The target is the UPF0235 protein SAMN06264365_102498 from Actinomycetota.

Target sequence: MARREVPSGVSVPVRVRPGAGRTRVGGRYAGPRGPALIVAVGAPAVDGKATEAVRRALADALGVRPAEVALRIGATSRDKVFTVDAPAADLEPILARLLGA

Starting nanobody, numbered sequentially rather than by an antibody scheme: QVQLQESGGGLVQPGGSLRLSCAASGFTLSDYSMSWVRQAPGEGREWVSYISGDGSDTYYADSVKGRFTIARDNVKNTLYLLMDSLKSDDTAVYYCARLSSYKDSYGWFFYLDVWGQGTQVTVSS

Here is the predicted structure of the unmutated complex.
């Protein structure tokens, strides 16, 4: 069987905290899809502004390009899931660090 | 029943050393990536160190790099944190935690699913 066409990245559940004084990625929130990474951003939770800010903050924290981070679920929710197109082995230690904060 | 139990904490003078242990029961330690996390009184949690399931990768927080060493003993099914050159800022409850994964059609989810009860480390003159 040739390479599967199903995405093979890492799914990252996120709890967004909009309107924060500074951007911060870290900490764990008990979310509807299991433990979620807390992402605080200054952008308001309107018109997709928080989503874009979270996407960029997540990319920076994970050491990947923004193009590698895509919203999968939760366009209008503070409970979002992003897909990160990078090897799971590269992301695992970073996520362990961020989820442990 | 899956459990983690930390031990080896205590009172130590600045510059001293301690070895923390984290005994795993109900699962094989080497099948999982593991982390140490600490929490000082009145503060949030601070991740300390990580070791991959096969032991090939280790990482440390900048605050402990060069002073702490994470290790495992697969025969004893036990994770260790070797702490040298301890400072007062290292005073905290130390937890070990297991990193678990869940896969769906879009990829892997990672989370810390099993935590120990913690062991107190106090660095005081």
């Amino acid at each position: 069987m040739a390479r599967r066409e199903v995405p093979s990245g890492v799914s990252v559940p996120v709890r967004v905290r909009p309107g924060a004084g500074r951007t911060r990625v870290g900490g764990r929130y008990a979310g509807p899809r299991g433990p979620a990474l807390i992402v605080a951003v200054g952008a308001p939770a309107v018109d997709g502004k928080a989503t874009e800010a979270v996407r960029r903050a997540l990319a920076d924290a994970l050491g990947v390009r923004p193009a590698e981070v895509a919203l999968r679920i939760g366009a209008t929710s503070r409970d979002k899931v992003f897909t990160v197109d990078a090897p799971a082995a590269d992301l695992e230690p970073i996520l362990a660090r961020l989820l442990g904060a | 029943q899956v459990q983690l139990q930390e031990s080896g904490g205590g009172l130590v003078q600045p510059g001293g050393s301690l070895r923390l242990s984290c005994a795993a029961s109900g699962f094989t330690l080497s099948d999982y990536s593991m982390s140490w996390v600490r929490q000082a009184p009145g503060e949030g949690r601070e991740w300390v160190s990580y070791i991959s399931g096969d032991g090939s990768d280790t990482y440390y927080a900048d605050s402990v790099k060069g002073r702490f060493t994470i290790a495992r003993d697969n025969v004893k099914n036990t994770l260790y944190l070797l702490m040298d050159s301890l400072k007062s800022d290292d005073t905290a409850v130390y937890y070990c935690a297991r990193l678990s994964s869940y896969k769906d059609s879009y990829g892997w989810f990672f989370y810390l699913d099993v935590w120990g009860q913690g062991t107190q480390v106090t660095v005081s003159s």

All structures and effects described here are computed predictions, plausible but untested by experiment.

## Mutant 1: position 106

Aspartate in place of Tyr106, in the binder's CDR3 loop, is predicted to be strongly deleterious relative to the starting design, which serves as the reference until a mutant improves on it. The tyrosine rests against target Pro7 and Arg72. Aspartate might seem a natural partner for arginine, but the mutant has no reliable pose, suggesting that charge cannot replace the ring's packing.

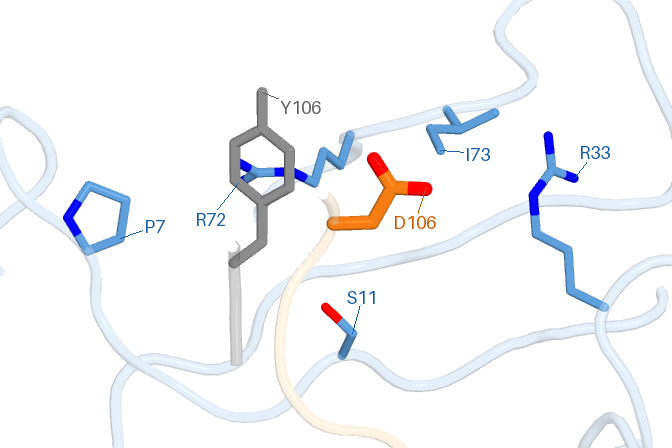
Aspartate (orange) in place of binder Tyr106 (gray), with target residues in blue, including Pro7, Ser11 and Arg72. The close-ups each come from a single predicted structure, whose polar contacts are dashed; only those that persist from model to model count as bonds in the text.

## Mutant 2: position 59

With alanine in place of Tyr59 in CDR2, the predicted effect is severely deleterious. Tyr59 lies against target Pro93, on a helix, and the mutant cannot be placed with confidence. Aromatic rings often stack well on proline, and alanine is probably too short to reach it.

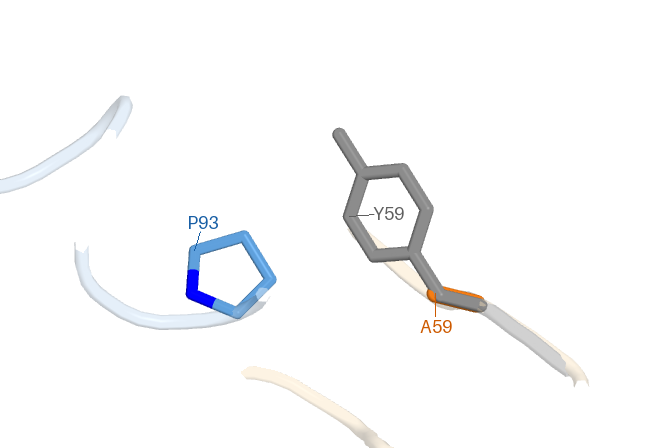
Alanine in place of binder Tyr59, beside target Pro93.

## Mutant 3: position 111

Arginine in place of Tyr111 in CDR3 is predicted to be highly deleterious. The tyrosine covers target Pro35, on a strand. Where the arginine would sit is uncertain, but a flexible, charged chain is likely a poor substitute for a flat ring on this nonpolar surface.

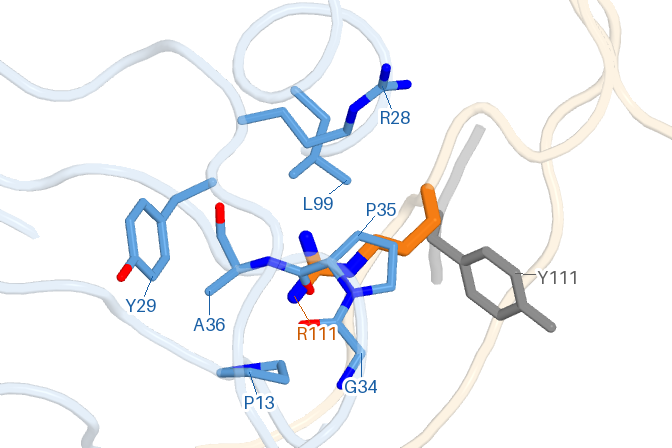
Arginine in place of binder Tyr111, overlaid on the reference pose near target Arg28, Pro35 and Leu99.

## Mutant 4: position 110

Putting tryptophan in place of Phe110 in CDR3 has a strongly deleterious predicted effect. The phenylalanine fits between target Val10, on a strand, and the helical residues Ala88 and Glu92. No dependable complex emerges for the mutant, perhaps because the larger ring overfills this space.

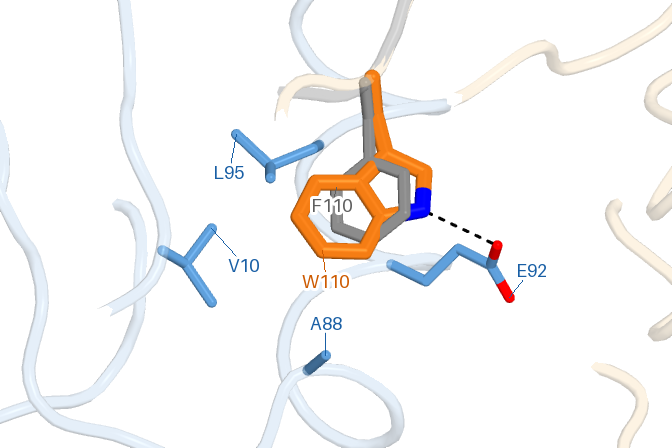
Tryptophan in place of binder Phe110, among target Val10, Ala88, Glu92 and Leu95.

## Mutant 5: position 109

Tyrosine in place of Phe109 in CDR3 is predicted to be beneficial. Phenylalanine touches target Ser11, Pro13 and Val81, while tyrosine keeps only Ser11 and Pro13, so the contacts do not explain the gain. A hydroxyl may simply suit these partly polar surroundings. This mutant becomes the reference.

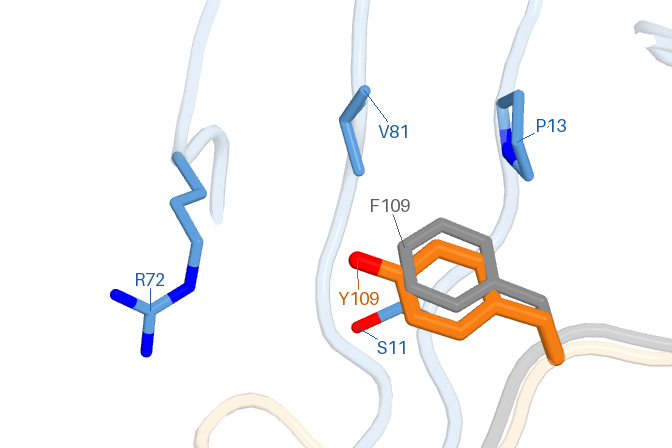
Tyrosine in place of binder Phe109, with target Ser11, Pro13, Arg72 and Val81.

## Mutant 6: position 110

The prediction for serine in place of Phe110 is severely deleterious. In the current reference, the ring nestles against target Leu95 as well as Val10, Ala88 and Glu92. The mutant finds no convincing fit, and a small polar side chain would presumably leave this largely nonpolar pocket empty.

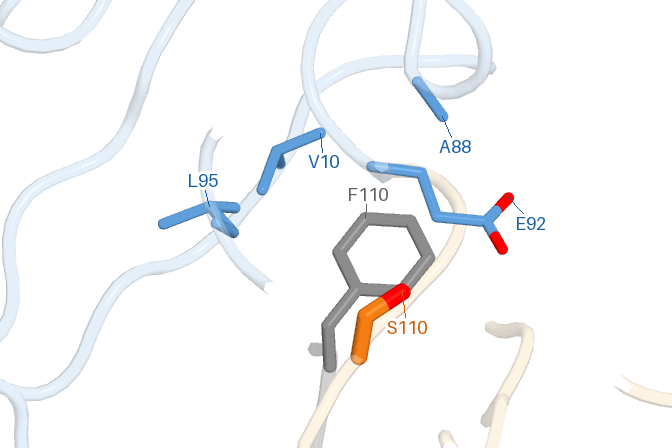
Serine in place of binder Phe110, overlaid on the reference pose with target Val10, Ala88, Glu92 and Leu95.

## Mutant 7: position 106

Serine in place of Tyr106 is predicted to be deleterious. Both residues make a backbone hydrogen bond to target Ser11 and lean on target Arg72. With the partners unchanged, the loss may reflect how much less surface serine offers the arginine than a ring does.

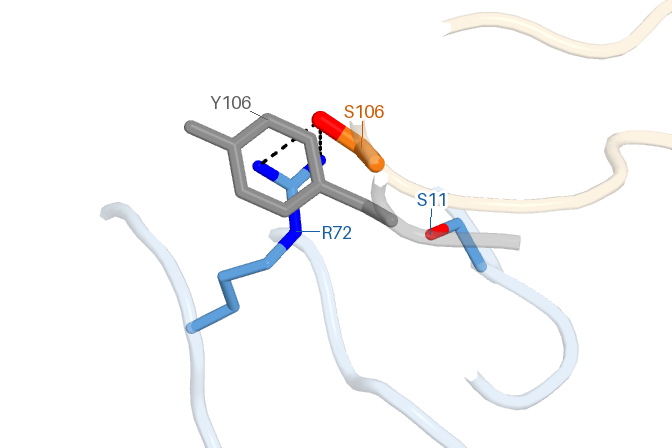
Serine in place of binder Tyr106, next to target Ser11 and Arg72.

## Mutant 8: position 50

In CDR2, tryptophan in place of Tyr50 has a beneficial predicted effect. Tyrosine hydrogen-bonds to target Glu92 and contacts Pro93 and Ala96. Tryptophan gives up that bond and spreads across Glu92, Pro93 and Ala96, while elsewhere binder Tyr109 gains a hydrogen bond to target Arg72. Broader coverage of the helix, possibly helped by the new bond, seems to outweigh the loss. The reference now carries Trp50 and Tyr109.

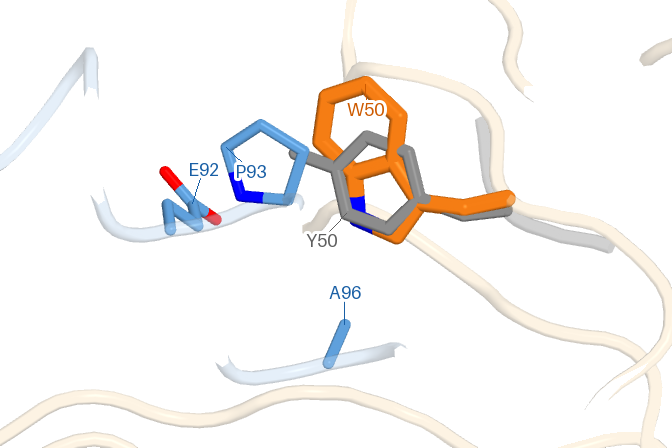
Tryptophan in place of binder Tyr50, with target Glu92, Pro93 and Ala96.

## Mutant 9: position 99

Aspartate in place of the binder's Leu99, in CDR3, is predicted to be highly deleterious. The leucine sits against target Glu92 and Ala96, whereas the mutant's placement is unresolved. Aspartate would remove nonpolar surface and bring a negative charge close to Glu92, and either could account for the result.

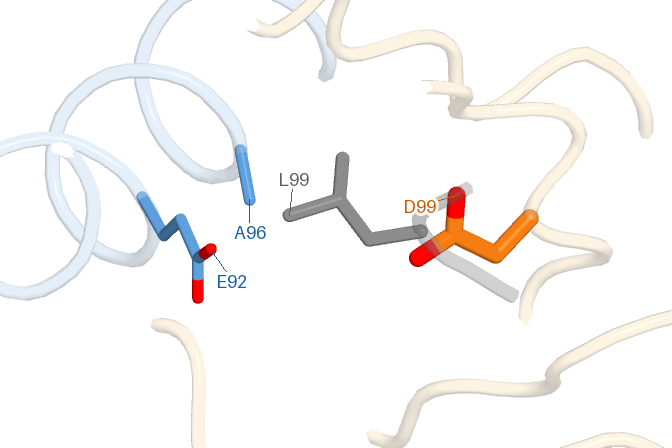
Aspartate in place of binder Leu99, near target Glu92 and Ala96.

## Mutant 10: position 110

Valine in place of Phe110 comes out as strongly deleterious in the prediction, with no trustworthy pose. Valine is hydrophobic, but its short, branched side chain probably cannot span the gap from target Val10 to Ala88, Glu92 and Leu95 as the ring does.

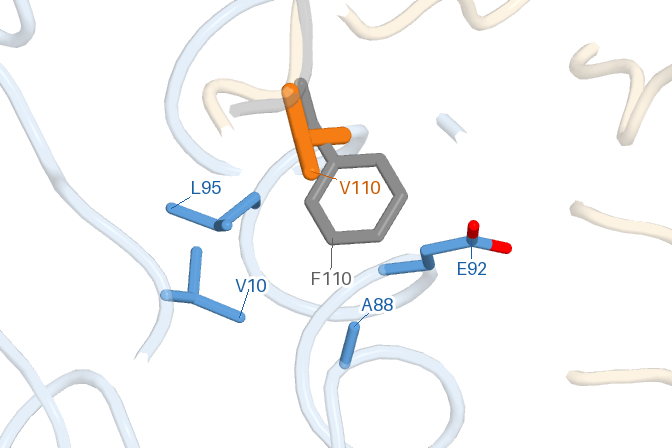
Valine in place of binder Phe110, among target Val10, Ala88, Glu92 and Leu95.

## Mutant 11: position 110

Tryptophan in place of Phe110, now alongside binder Trp50 and Tyr109, is predicted to be severely deleterious. The complex is again poorly defined. The edits made elsewhere apparently do nothing to help the pocket around target Val10 and Leu95 accept a larger ring.

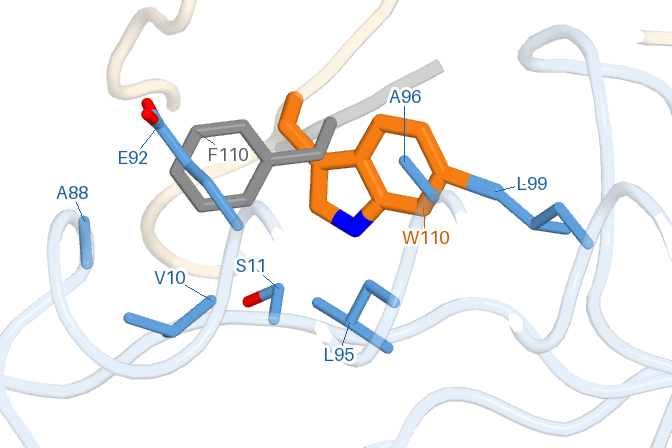
Tryptophan in place of binder Phe110, with target residues including Val10, Ala88, Glu92 and Leu95.

## Mutant 12: position 33

For tyrosine in place of Ser33 in CDR1, the predicted effect is highly deleterious. The serine hydrogen-bonds to target Glu92, and the mutant lacks a credible binding arrangement. Tyrosine also has a hydroxyl, but holds it much farther out, on a ring that may crowd the helix.

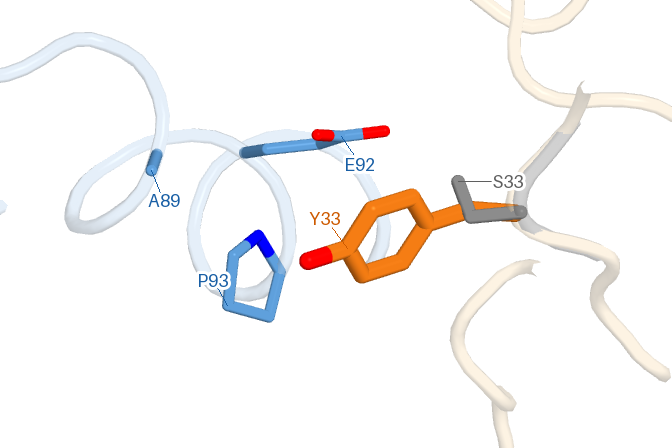
Tyrosine in place of binder Ser33, overlaid on the reference pose with target Ala89, Glu92 and Pro93.

## Mutant 13: position 109

Threonine in place of Tyr109 is predicted to be neutral. Tyrosine contacts target Ser11 and Pro13 and hydrogen-bonds to Arg72; threonine stays against Pro13 and bonds to the Ser11 backbone instead. Nearby, binder Asp104 gains a hydrogen bond to target Ser11, while binder Tyr106 trades its backbone bond to that residue for packing against target Ile73 and Thr83. These changes appear to cancel, and the reference keeps Tyr109.

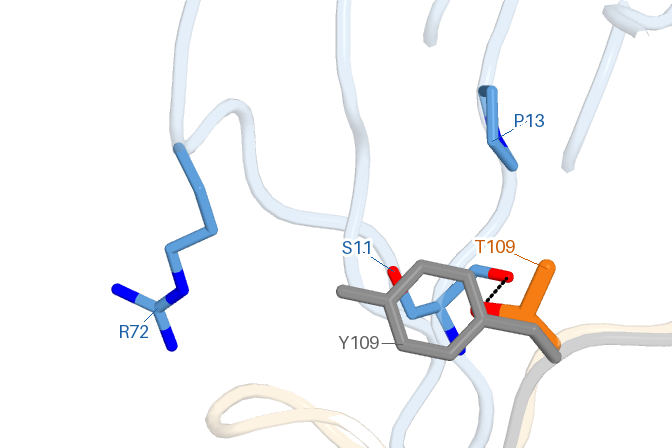
Threonine in place of binder Tyr109, with target Ser11, Pro13 and Arg72.

## Mutant 14: position 110

With arginine in place of Phe110, the prediction is strongly deleterious. The mutant cannot be positioned reliably. Taking the ring's seat among target Val10, Ala88, Glu92 and Leu95 would partly bury a charge, at a cost that pairing with Glu92 seems unable to repay.

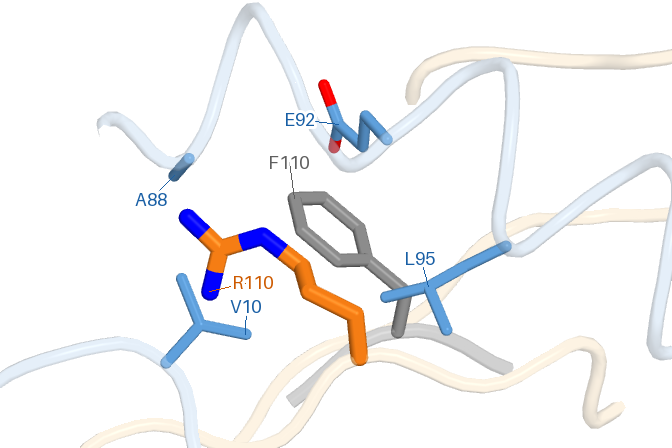
Arginine in place of binder Phe110, among target Val10, Ala88, Glu92 and Leu95.

## Mutant 15: position 33

Asparagine in place of Ser33 is predicted to be severely deleterious, and it leaves the pose in doubt. Asparagine could in principle donate a hydrogen bond to target Glu92, as serine does. Taken with the tyrosine result, this suggests that the site has room only for a very small donor.

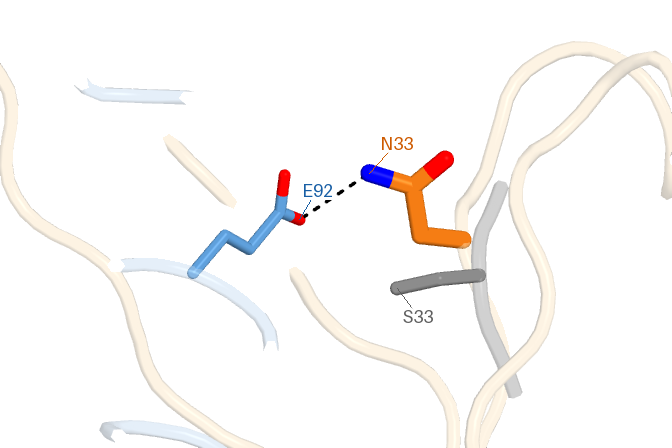
Asparagine in place of binder Ser33, beside target Glu92.

## Mutant 16: position 112

Phenylalanine in place of Leu112 in CDR3 is predicted to be strongly beneficial. Leucine reaches only the target's Leu99, while phenylalanine also covers target Ala96, which the binder's own Leu99 no longer touches. The larger, flat side chain probably fills the space along this nonpolar stretch of helix more completely. Phe112 joins the reference.

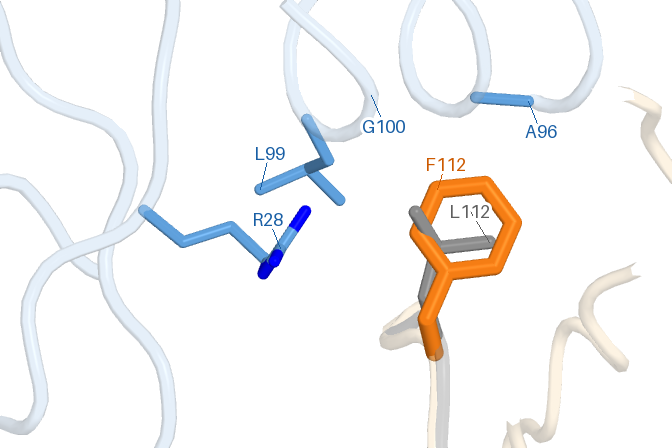
Phenylalanine in place of binder Leu112, with target Arg28, Ala96, Leu99 and Gly100.

## Mutant 17: position 59

Histidine in place of Tyr59 has an essentially neutral predicted effect. Either ring lies against target Pro93. Set beside the large loss with alanine, this implies that a flat ring matters more here than tyrosine's hydroxyl. The reference retains Tyr59.

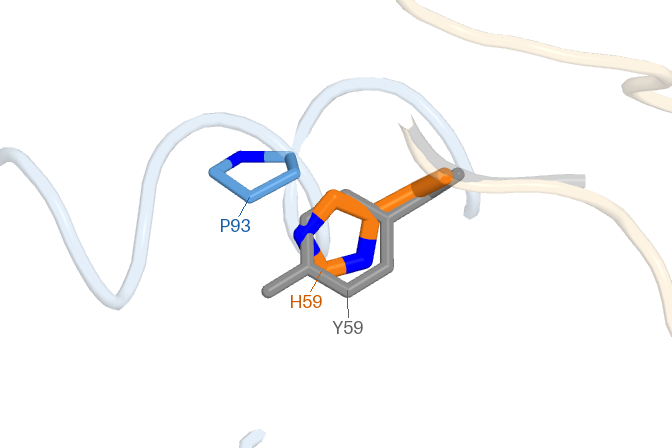
Histidine in place of binder Tyr59, beside target Pro93.

## Mutant 18: position 110

Arginine in place of Phe110, this time with Phe112 in the binder, is predicted to be highly deleterious. No well-defined complex results. Improved packing nearby does not appear to make up for removing the ring from target Val10, Ala88, Glu92 and Leu95.

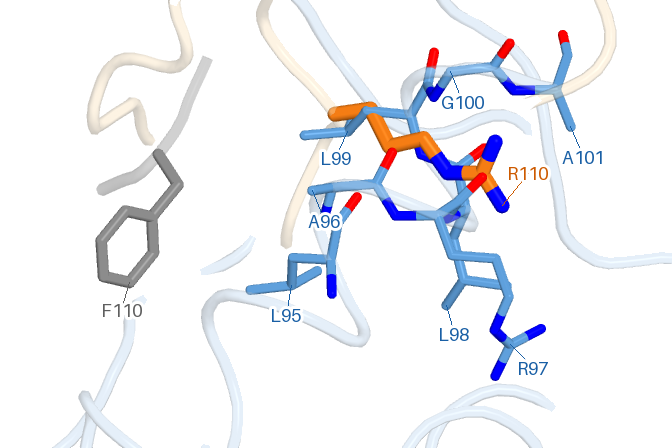
Arginine in place of binder Phe110, overlaid on the reference pose with target residues Leu95 through Ala101.

## The best design

The best design is mutant 16, which combines tryptophan in place of Tyr50, tyrosine in place of Phe109 and phenylalanine in place of Leu112. It is predicted to be far better than the starting nanobody, and its interface is modelled with confidence.

Final sequence: QVQLQESGGGLVQPGGSLRLSCAASGFTLSDYSMSWVRQAPGEGREWVSWISGDGSDTYYADSVKGRFTIARDNVKNTLYLLMDSLKSDDTAVYYCARLSSYKDSYGWYFYFDVWGQGTQVTVSS

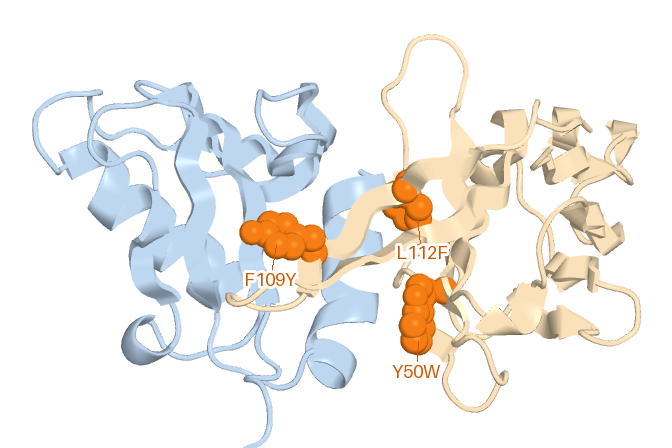
The whole final complex, with the target pale blue, the binder pale orange and the binder's edited side chains, Trp50, Tyr109 and Phe112, as orange spheres.

## What this target wants from a binder

The predictions favor aromatic coverage of the target's helical surface from Ala88 to Gly100. On the binder, that means tryptophan at position 50 over target Glu92, Pro93 and Ala96, phenylalanine at 112 against target Ala96 and Leu99, and tyrosine or histidine at 59 on target Pro93. Binder Phe110, wedged between this surface and target Val10, is favored over every replacement tried. Near target Glu92, the binder does best keeping the small hydrogen-bonding Ser33 and the nonpolar Leu99.

Along the target's strands, the predictions favor binder Tyr106 against target Arg72 and binder Tyr111 against target Pro35. Binder position 109 accepts tyrosine or threonine, both of which bear a hydroxyl. Binder Trp108 pairs backbone to backbone with target Gly9 and Ser11, although no mutant tests it.

The edits to avoid are those that introduce charge at binder positions 99, 106, 110 or 111, remove the ring at 59, 106 or 110, or add bulk at 33 or 110. Larger rings are favored at 50 and 112, where the helix appears to offer more surface to cover.